Changing a minibinder against toxin CcdB, step by step

The target is toxin CcdB from Sphingomonadales.

Target sequence: MAQFDVYASRSGEELLLDCQSDLLDHFDTRFVVPLVPAQTAQKLTRLHPIFEIDGERHIMATQLASAVDSKELGSHVASLADRRYEILNAVDMLVTGV

Starting binder, 88 residues: SKMSRKQLVATLFQALALLLEDDEEALKALAEAYEEYEKKVEEAEEENGEDSEETDEIAAEFFQKMRDAYIAFKKTGDAELFIKILFS

In silico complex, binder last:
């Protein structure tokens, strides 16, 4: 389980981006952001970056970020570790509102 | 959203722990402040029951301190200012 891995949700149909700080890896919960399928005309924004996962575009729904029980993380689907900067920029905008 | 104020605090704490993971001084202070917040909530809930008005006030105050401290840190890079605001 590495930072910015993508999991299938066990209780839903969406993908979950694992944004847990490595220093909080001992927590029973994970800080996750849903990745939802994007429409073809969906525009990239700083708060809502778009990632291609298994050939499909997904939007990072940053405003829906939450802490979930680690048991909600199902099968590993992908890694977005190479997109770290875009992910951090989205979370930063969630916090600051700018 | 229908998130409780305690849930909003937990979410902001996790977001800041991520954003500050490369700044050990700020991250340590954040973790200490969150632990103190949890103790205050526990004490308030022992006295007044779960989800009291006192608990909501404690959560709202800490949420604002975390957010203000992070915004100041982003503008200045000053970990001492971050800590001062966080524990104000």
């Amino acid at each position: 389980m590495a930072q910015f891995d993508v999991y299938a949700s066990r209780s839903g149909e969406e993908l979950l981006l694992d944004c847990q700080s490595d220093l909080l890896d001992h927590f029973d919960t994970r800080f996750v952001v849903p990745l939802v399928p994007a429409q073809t005309a969906q525009k990239l924004t700083r708060l809502h970056p778009i990632f291609e996962i298994d050939g499909e575009r997904h939007i990072m729904a940053t405003q829906l970020a939450s802490a979930v029980d680690s048991k909600e993380l199902g099968s590993h689907v992908a890694s977005l570790a190479d997109r770290r900067y875009e992910i951090l920029n989205a979370v930063d905008m969630l916090v600051t509102g700018v | 959203s229908k998130m409780s104020r305690k849930q909003l605090v937990a979410t902001l704490f996790q977001a800041l722990a991520l954003l500050l993971e490369d700044d050990e001084e700020a991250l340590k202070a954040l973790a200490e402040a969150y632990e103190e917040y949890e103790k205050k909530v526990e004490e308030a809930e022992e006295e007044n029951g779960e989800d009291s008005e006192e608990t909501d006030e404690i959560a709202a105050e800490f949420f604002q301190k975390m957010r203000d401290a992070y915004i100041a840190f982003k503008k200045t890079g000053d970990a001492e200012l971050f800590i001062k605001i966080l524990f104000s």

All structures and binding effects here were predicted by computer, and none was measured experimentally.

The first step was L12H + L19Y + R67Q. Binder L12 had touched target V95, binder L19 lay against target L88, V91, D92 and V95, and binder R67 hydrogen-bonded to the target backbone at V95 and T96. Binding was evaluated by prediction, and the changes hurt it badly. No reliable bound arrangement emerged, perhaps because all three disturbed the same target helix.

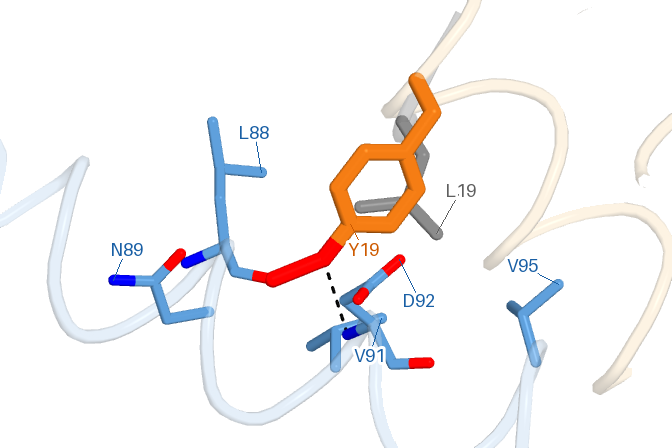
L19Y near target L88, V91, D92 and V95, with the old side chain gray, the new one orange and target residues blue. Only one of the repeated predictions is pictured each time, with dashes for its possible hydrogen bonds; some don't hold up in repeat predictions, and the text doesn't count them.

Next came Q14R + E21Q. Binder Q14 had touched target F31, while binder E21 hydrogen-bonded to target Q3, formed a salt bridge with R84 and sat near the like-charged D22. In predicted binding, the variant outperformed the starting design and became the incumbent. The arginine hydrogen-bonded to target Q20 and T29 and rested on F27, F31 and A67. The glutamine kept the Q3 bond, shedding both salt bridge and repulsion. Either change could have supplied the gain.

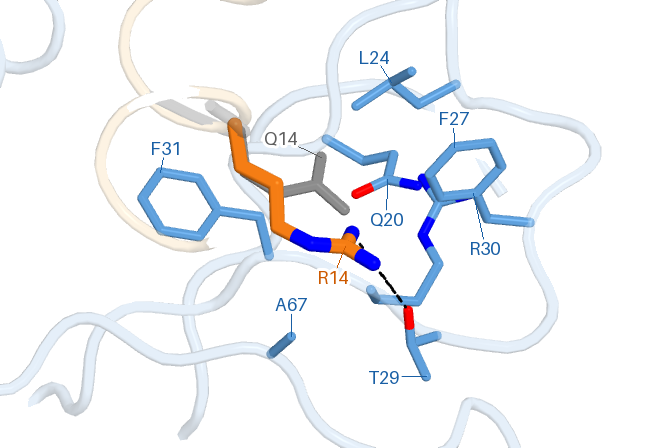
Q14R near target Q20, F27, T29, F31 and A67.

R14L + L16V + L19R replaced that arginine and two leucines on the target helix, where binder L16 touched V95. This left a much weaker predicted binder. Leucine could not make the arginine's hydrogen bonds, and binder A17 lost its contacts with target S21 and L24. The new R19 paired with target D92 but left V95, possibly a poor trade on a largely nonpolar patch.

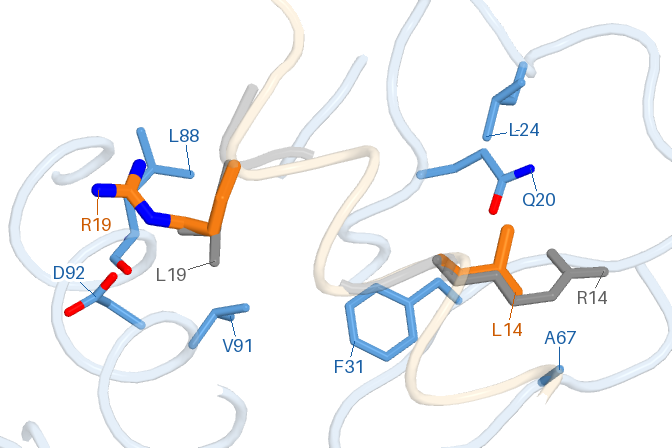
R14L + L19R near target F31, A67, L88, V91 and D92.

R14L + L19M revisited the incumbent's arginine by target T29 and its leucine by target L88. The pair yielded a looser binder in the model. Binder L14 touched only target F31, and M19 missed target V95. Both sites thus lost contacts, and either could have been responsible.

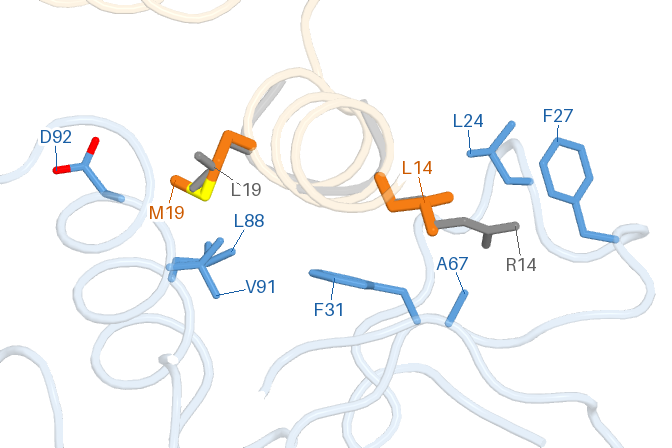
R14L + L19M near target F31, L88, V91 and D92.

In L18T + Q21R, binder L18 had nestled among target F4, C19, L88 and V91, and binder Q21 had bonded to target Q3. The variant showed sharply reduced predicted binding. Threonine reached only target C19, probably leaving the hydrophobic pocket underfilled. The arginine brought positive charge near target R84, whose salt bridge with binder D22 disappeared.

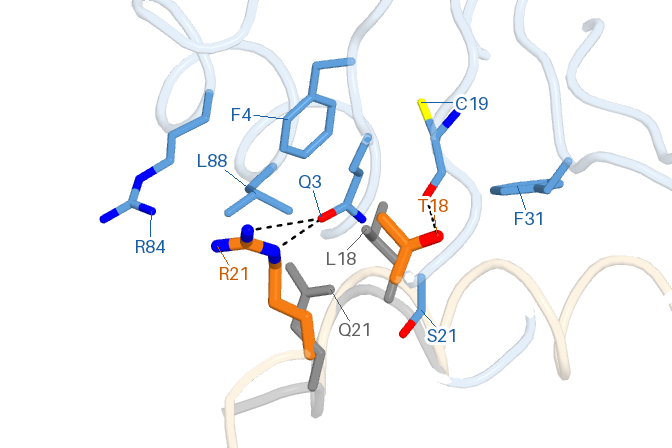
L18T + Q21R near target Q3, F4, C19, R84 and L88.

L16V + A17S + L18A altered three consecutive binder residues: the leucine on target V95, the alanine by target S21 and L24, and the pocket leucine. Computed binding suffered greatly. Valine still reached V95, but serine only grazed its neighbors, and alanine touched target F31 instead of the pocket. The vacated pocket was a likely cause.

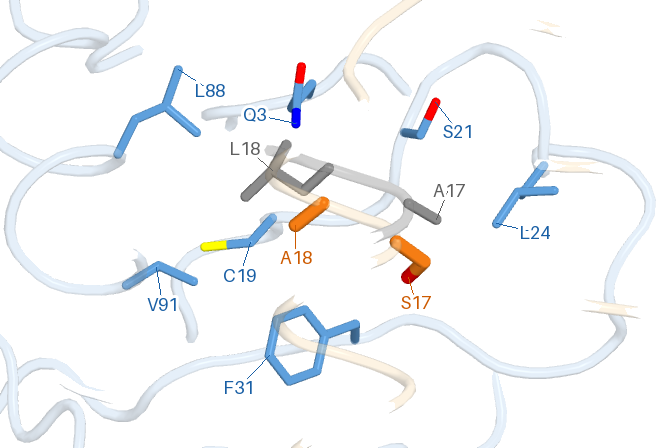
L18A + A17S near target C19, S21, L24, F31, L88 and V91.

The next step, F13Y + R67F, changed a binder ring resting on target L24 and the arginine bonded to the target backbone. The variant was predicted to underperform the incumbent by a wide margin. Tyrosine kept the L24 contact, but phenylalanine cannot donate side-chain hydrogen bonds and only brushed target V95. Binder L16 and L19 also lost V95, suggesting that the arginine had helped secure this edge.

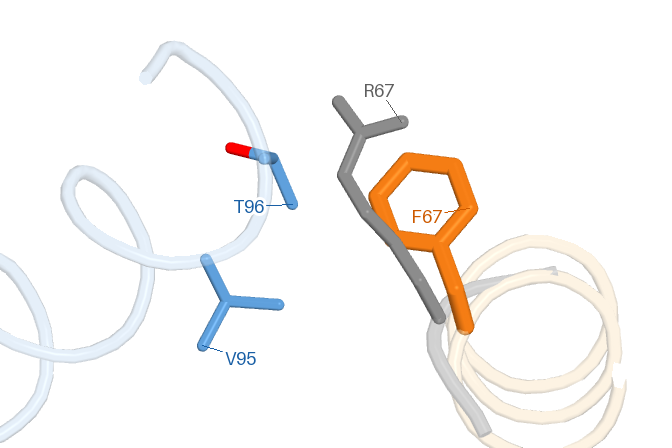
R67F near target V95 and T96.

In T11I + L19F + A31S, binder T11 had touched target F31, L19 had lain on the target helix, and binder A31 had skimmed target L23. These changes left the binder far weaker by prediction. The model found no dependable placement, so contacts could not explain the loss, though both variants with a ring at position 19 had now behaved this way.

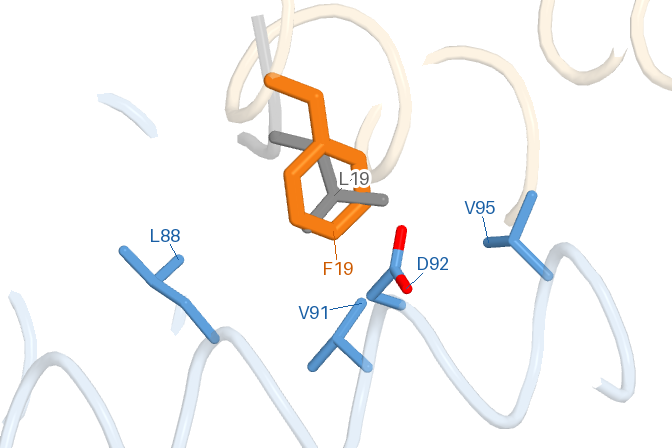
L19F near target L88, V91, D92 and V95.

A15V + L18Y enlarged the binder alanine against target F31 and the pocket leucine. The pair yielded a much looser predicted binder, again without a trustworthy bound structure. Crowding was plausible, since both larger side chains had to fit where the surfaces already met.

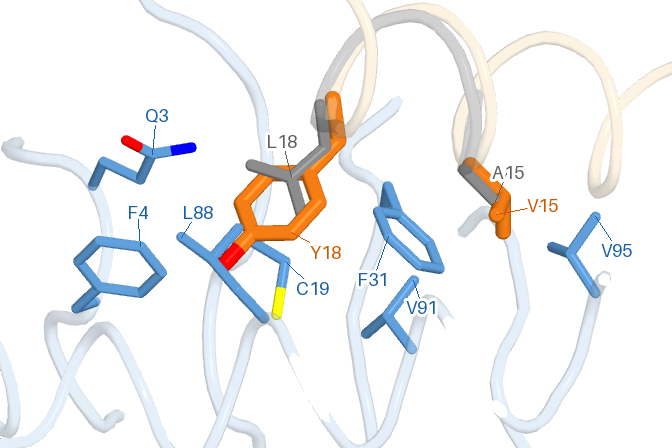
L18Y + A15V near target F4, C19, F31, L88 and V91.

F13Y + R14W + L18V replaced the binder's contact with target L24, its arginine by target T29 and its pocket leucine. The variant showed greatly reduced binding in the calculation. Tryptophan spread across target Q20, L24, F27, F31 and A67, but tyrosine made no lasting contact, and valine missed target F4, L88 and V91. Broad surface contact apparently could not offset the losses.

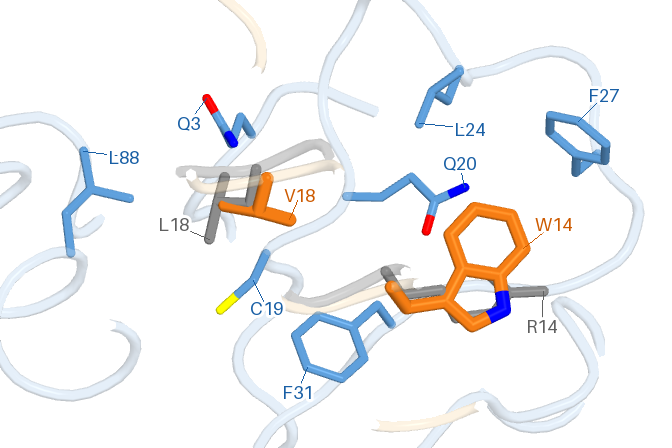
R14W + L18V near target C19, Q20, L24, F27, F31 and L88.

Next was A10I + R14G + L27F. Binder A10 had no consistent contact, R14 had its hydrogen bonds to target Q20 and T29, and binder L27 touched target L23. The changes helped predicted binding, and this design became the incumbent. Isoleucine reached target A67, the phenylalanine covered target L23 and L24, and glycine only grazed target F31. Binder T11 gained contact with target S66 and a bond to the A67 backbone, while binder Q21 gained a bond to target S21. Removing the long arginine may have let the helix settle differently, though no change was tested alone.

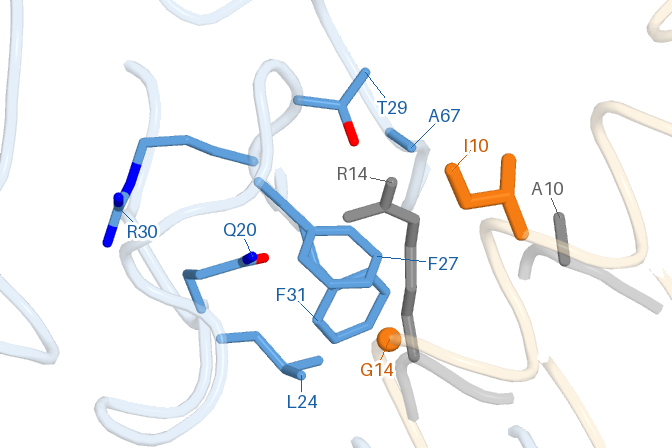
R14G + A10I near target Q20, T29, F31 and A67.

T11A + L19F + Y34W changed that threonine, the leucine now on target L88, V91 and D92, and a binder tyrosine against target F27. The variant's modelled binding fell far below the incumbent's. Both new rings kept their predecessors' partners, but alanine lost the backbone bond, and binder L16 and L18 lost target V95 and V91, respectively. A lost anchor and crowding at position 19 may both have contributed.

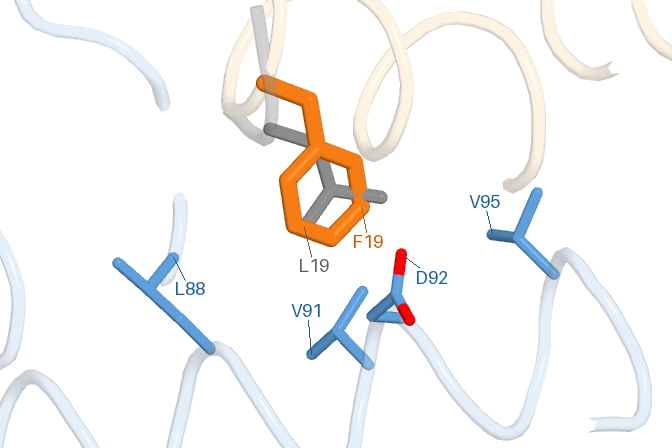
L19F near target L88, V91, D92 and V95.

In Q7E + L19R, binder Q7 had hydrogen-bonded to the backbone of target A67, and L19 had its usual place on the target helix. The result was a weaker predicted binder. Glutamate made no stable contact, perhaps because it lacks glutamine's hydrogen-bond donor. Arginine again formed a salt bridge with target D92, which did not rescue the pair.

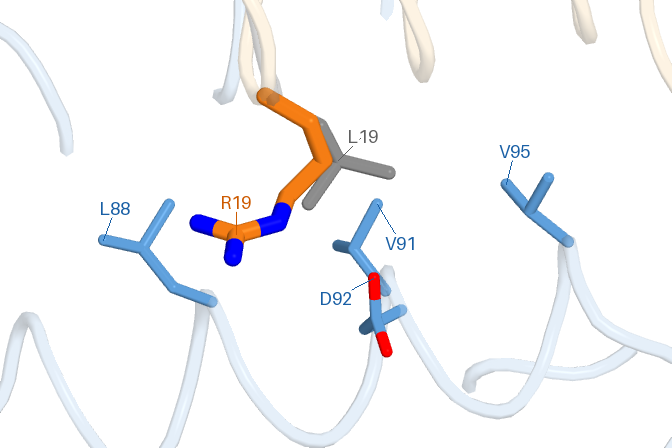
L19R near target L88, V91, D92 and V95.

M3K + Q21V + R67Y replaced a binder methionine skimming target A65 and S66, the glutamine bonded to target Q3 and S21, and the arginine bonded to the target V95 backbone. It yielded a far looser binder in the model. Lysine remained peripheral, while valine and tyrosine made only glancing contacts. Losing hydrogen bonds at two separate sites was the likely cost.

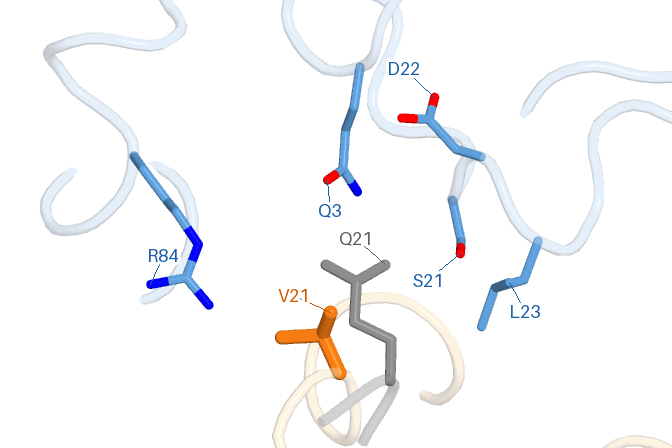
Q21V near target Q3, S21 and R84.

M3L + F13M + Q21E changed the same methionine and glutamine, along with the binder ring on target L24 and F27. Predicted binding was essentially unchanged, and the incumbent stayed. The new methionine kept both partners. Glutamate kept both hydrogen bonds and restored the salt bridge to target R84. Preserving the existing interactions probably explained the tolerance.

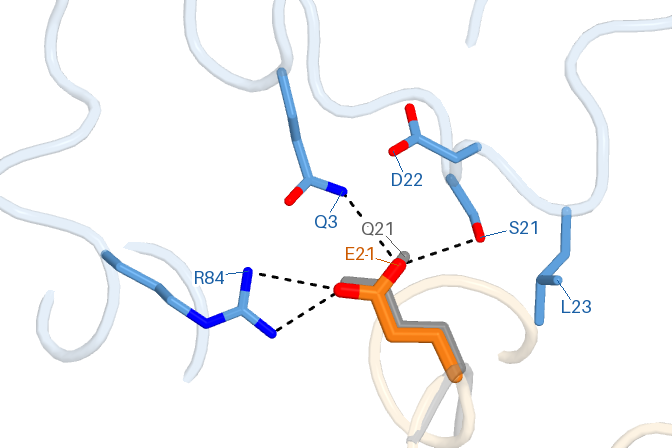
Q21E near target Q3, S21, D22 and R84.

Q21F + Y70W replaced that glutamine and a binder tyrosine that bonded to target D92 while lying on V95 and T96. In the computed evaluation, the pair hurt binding. Phenylalanine touched target L88 but gave up both hydrogen bonds, and tryptophan bonded to target T96 instead of D92. Binder L16, A17 and L18 each lost a contact, suggesting that the larger rings disturbed the fit.

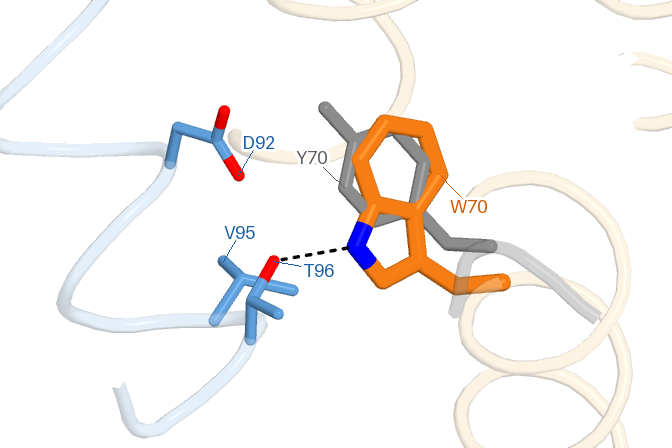
Y70W near target D92, V95 and T96.

The best design was therefore the incumbent carrying A10I + Q14G + E21Q + L27F relative to the start. It was predicted to bind far better than the starting design, with a confidently modelled interface.

Final sequence: SKMSRKQLVITLFGALALLLQDDEEAFKALAEAYEEYEKKVEEAEEENGEDSEETDEIAAEFFQKMRDAYIAFKKTGDAELFIKILFS

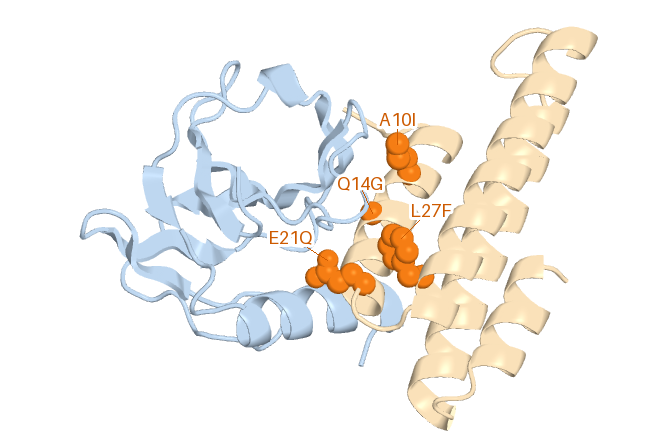
The final complex, with the target pale blue, the binder pale orange and side chains that differ from the start as orange spheres.

The predictions favor leucine at binder position 18, filling the pocket of target F4, C19, L88 and V91, and at position 19, against target L88, V91 and D92. Every variant replacing either fared worse, although always with other changes present. Beside them, binder L12 and L16 cover target V95. The favored design also has nonpolar side chains at binder positions 10, 13 and 27, meeting target A67, L23, L24 and F27, and small residues at 14 and 15 beside target F31.

Around this core, the predictions favor hydrogen bonds from binder Q7 and T11 to the target A67 backbone, from binder R67 to the target V95 backbone, and from glutamine or glutamate at binder position 21 to target Q3 and S21. Binder Y70 and K74 engage target D92, and binder D22 pairs with target R84. They argue against resizing the two central leucines, placing positive charge beside target R84, and trading these hydrogen bonds for nonpolar bulk.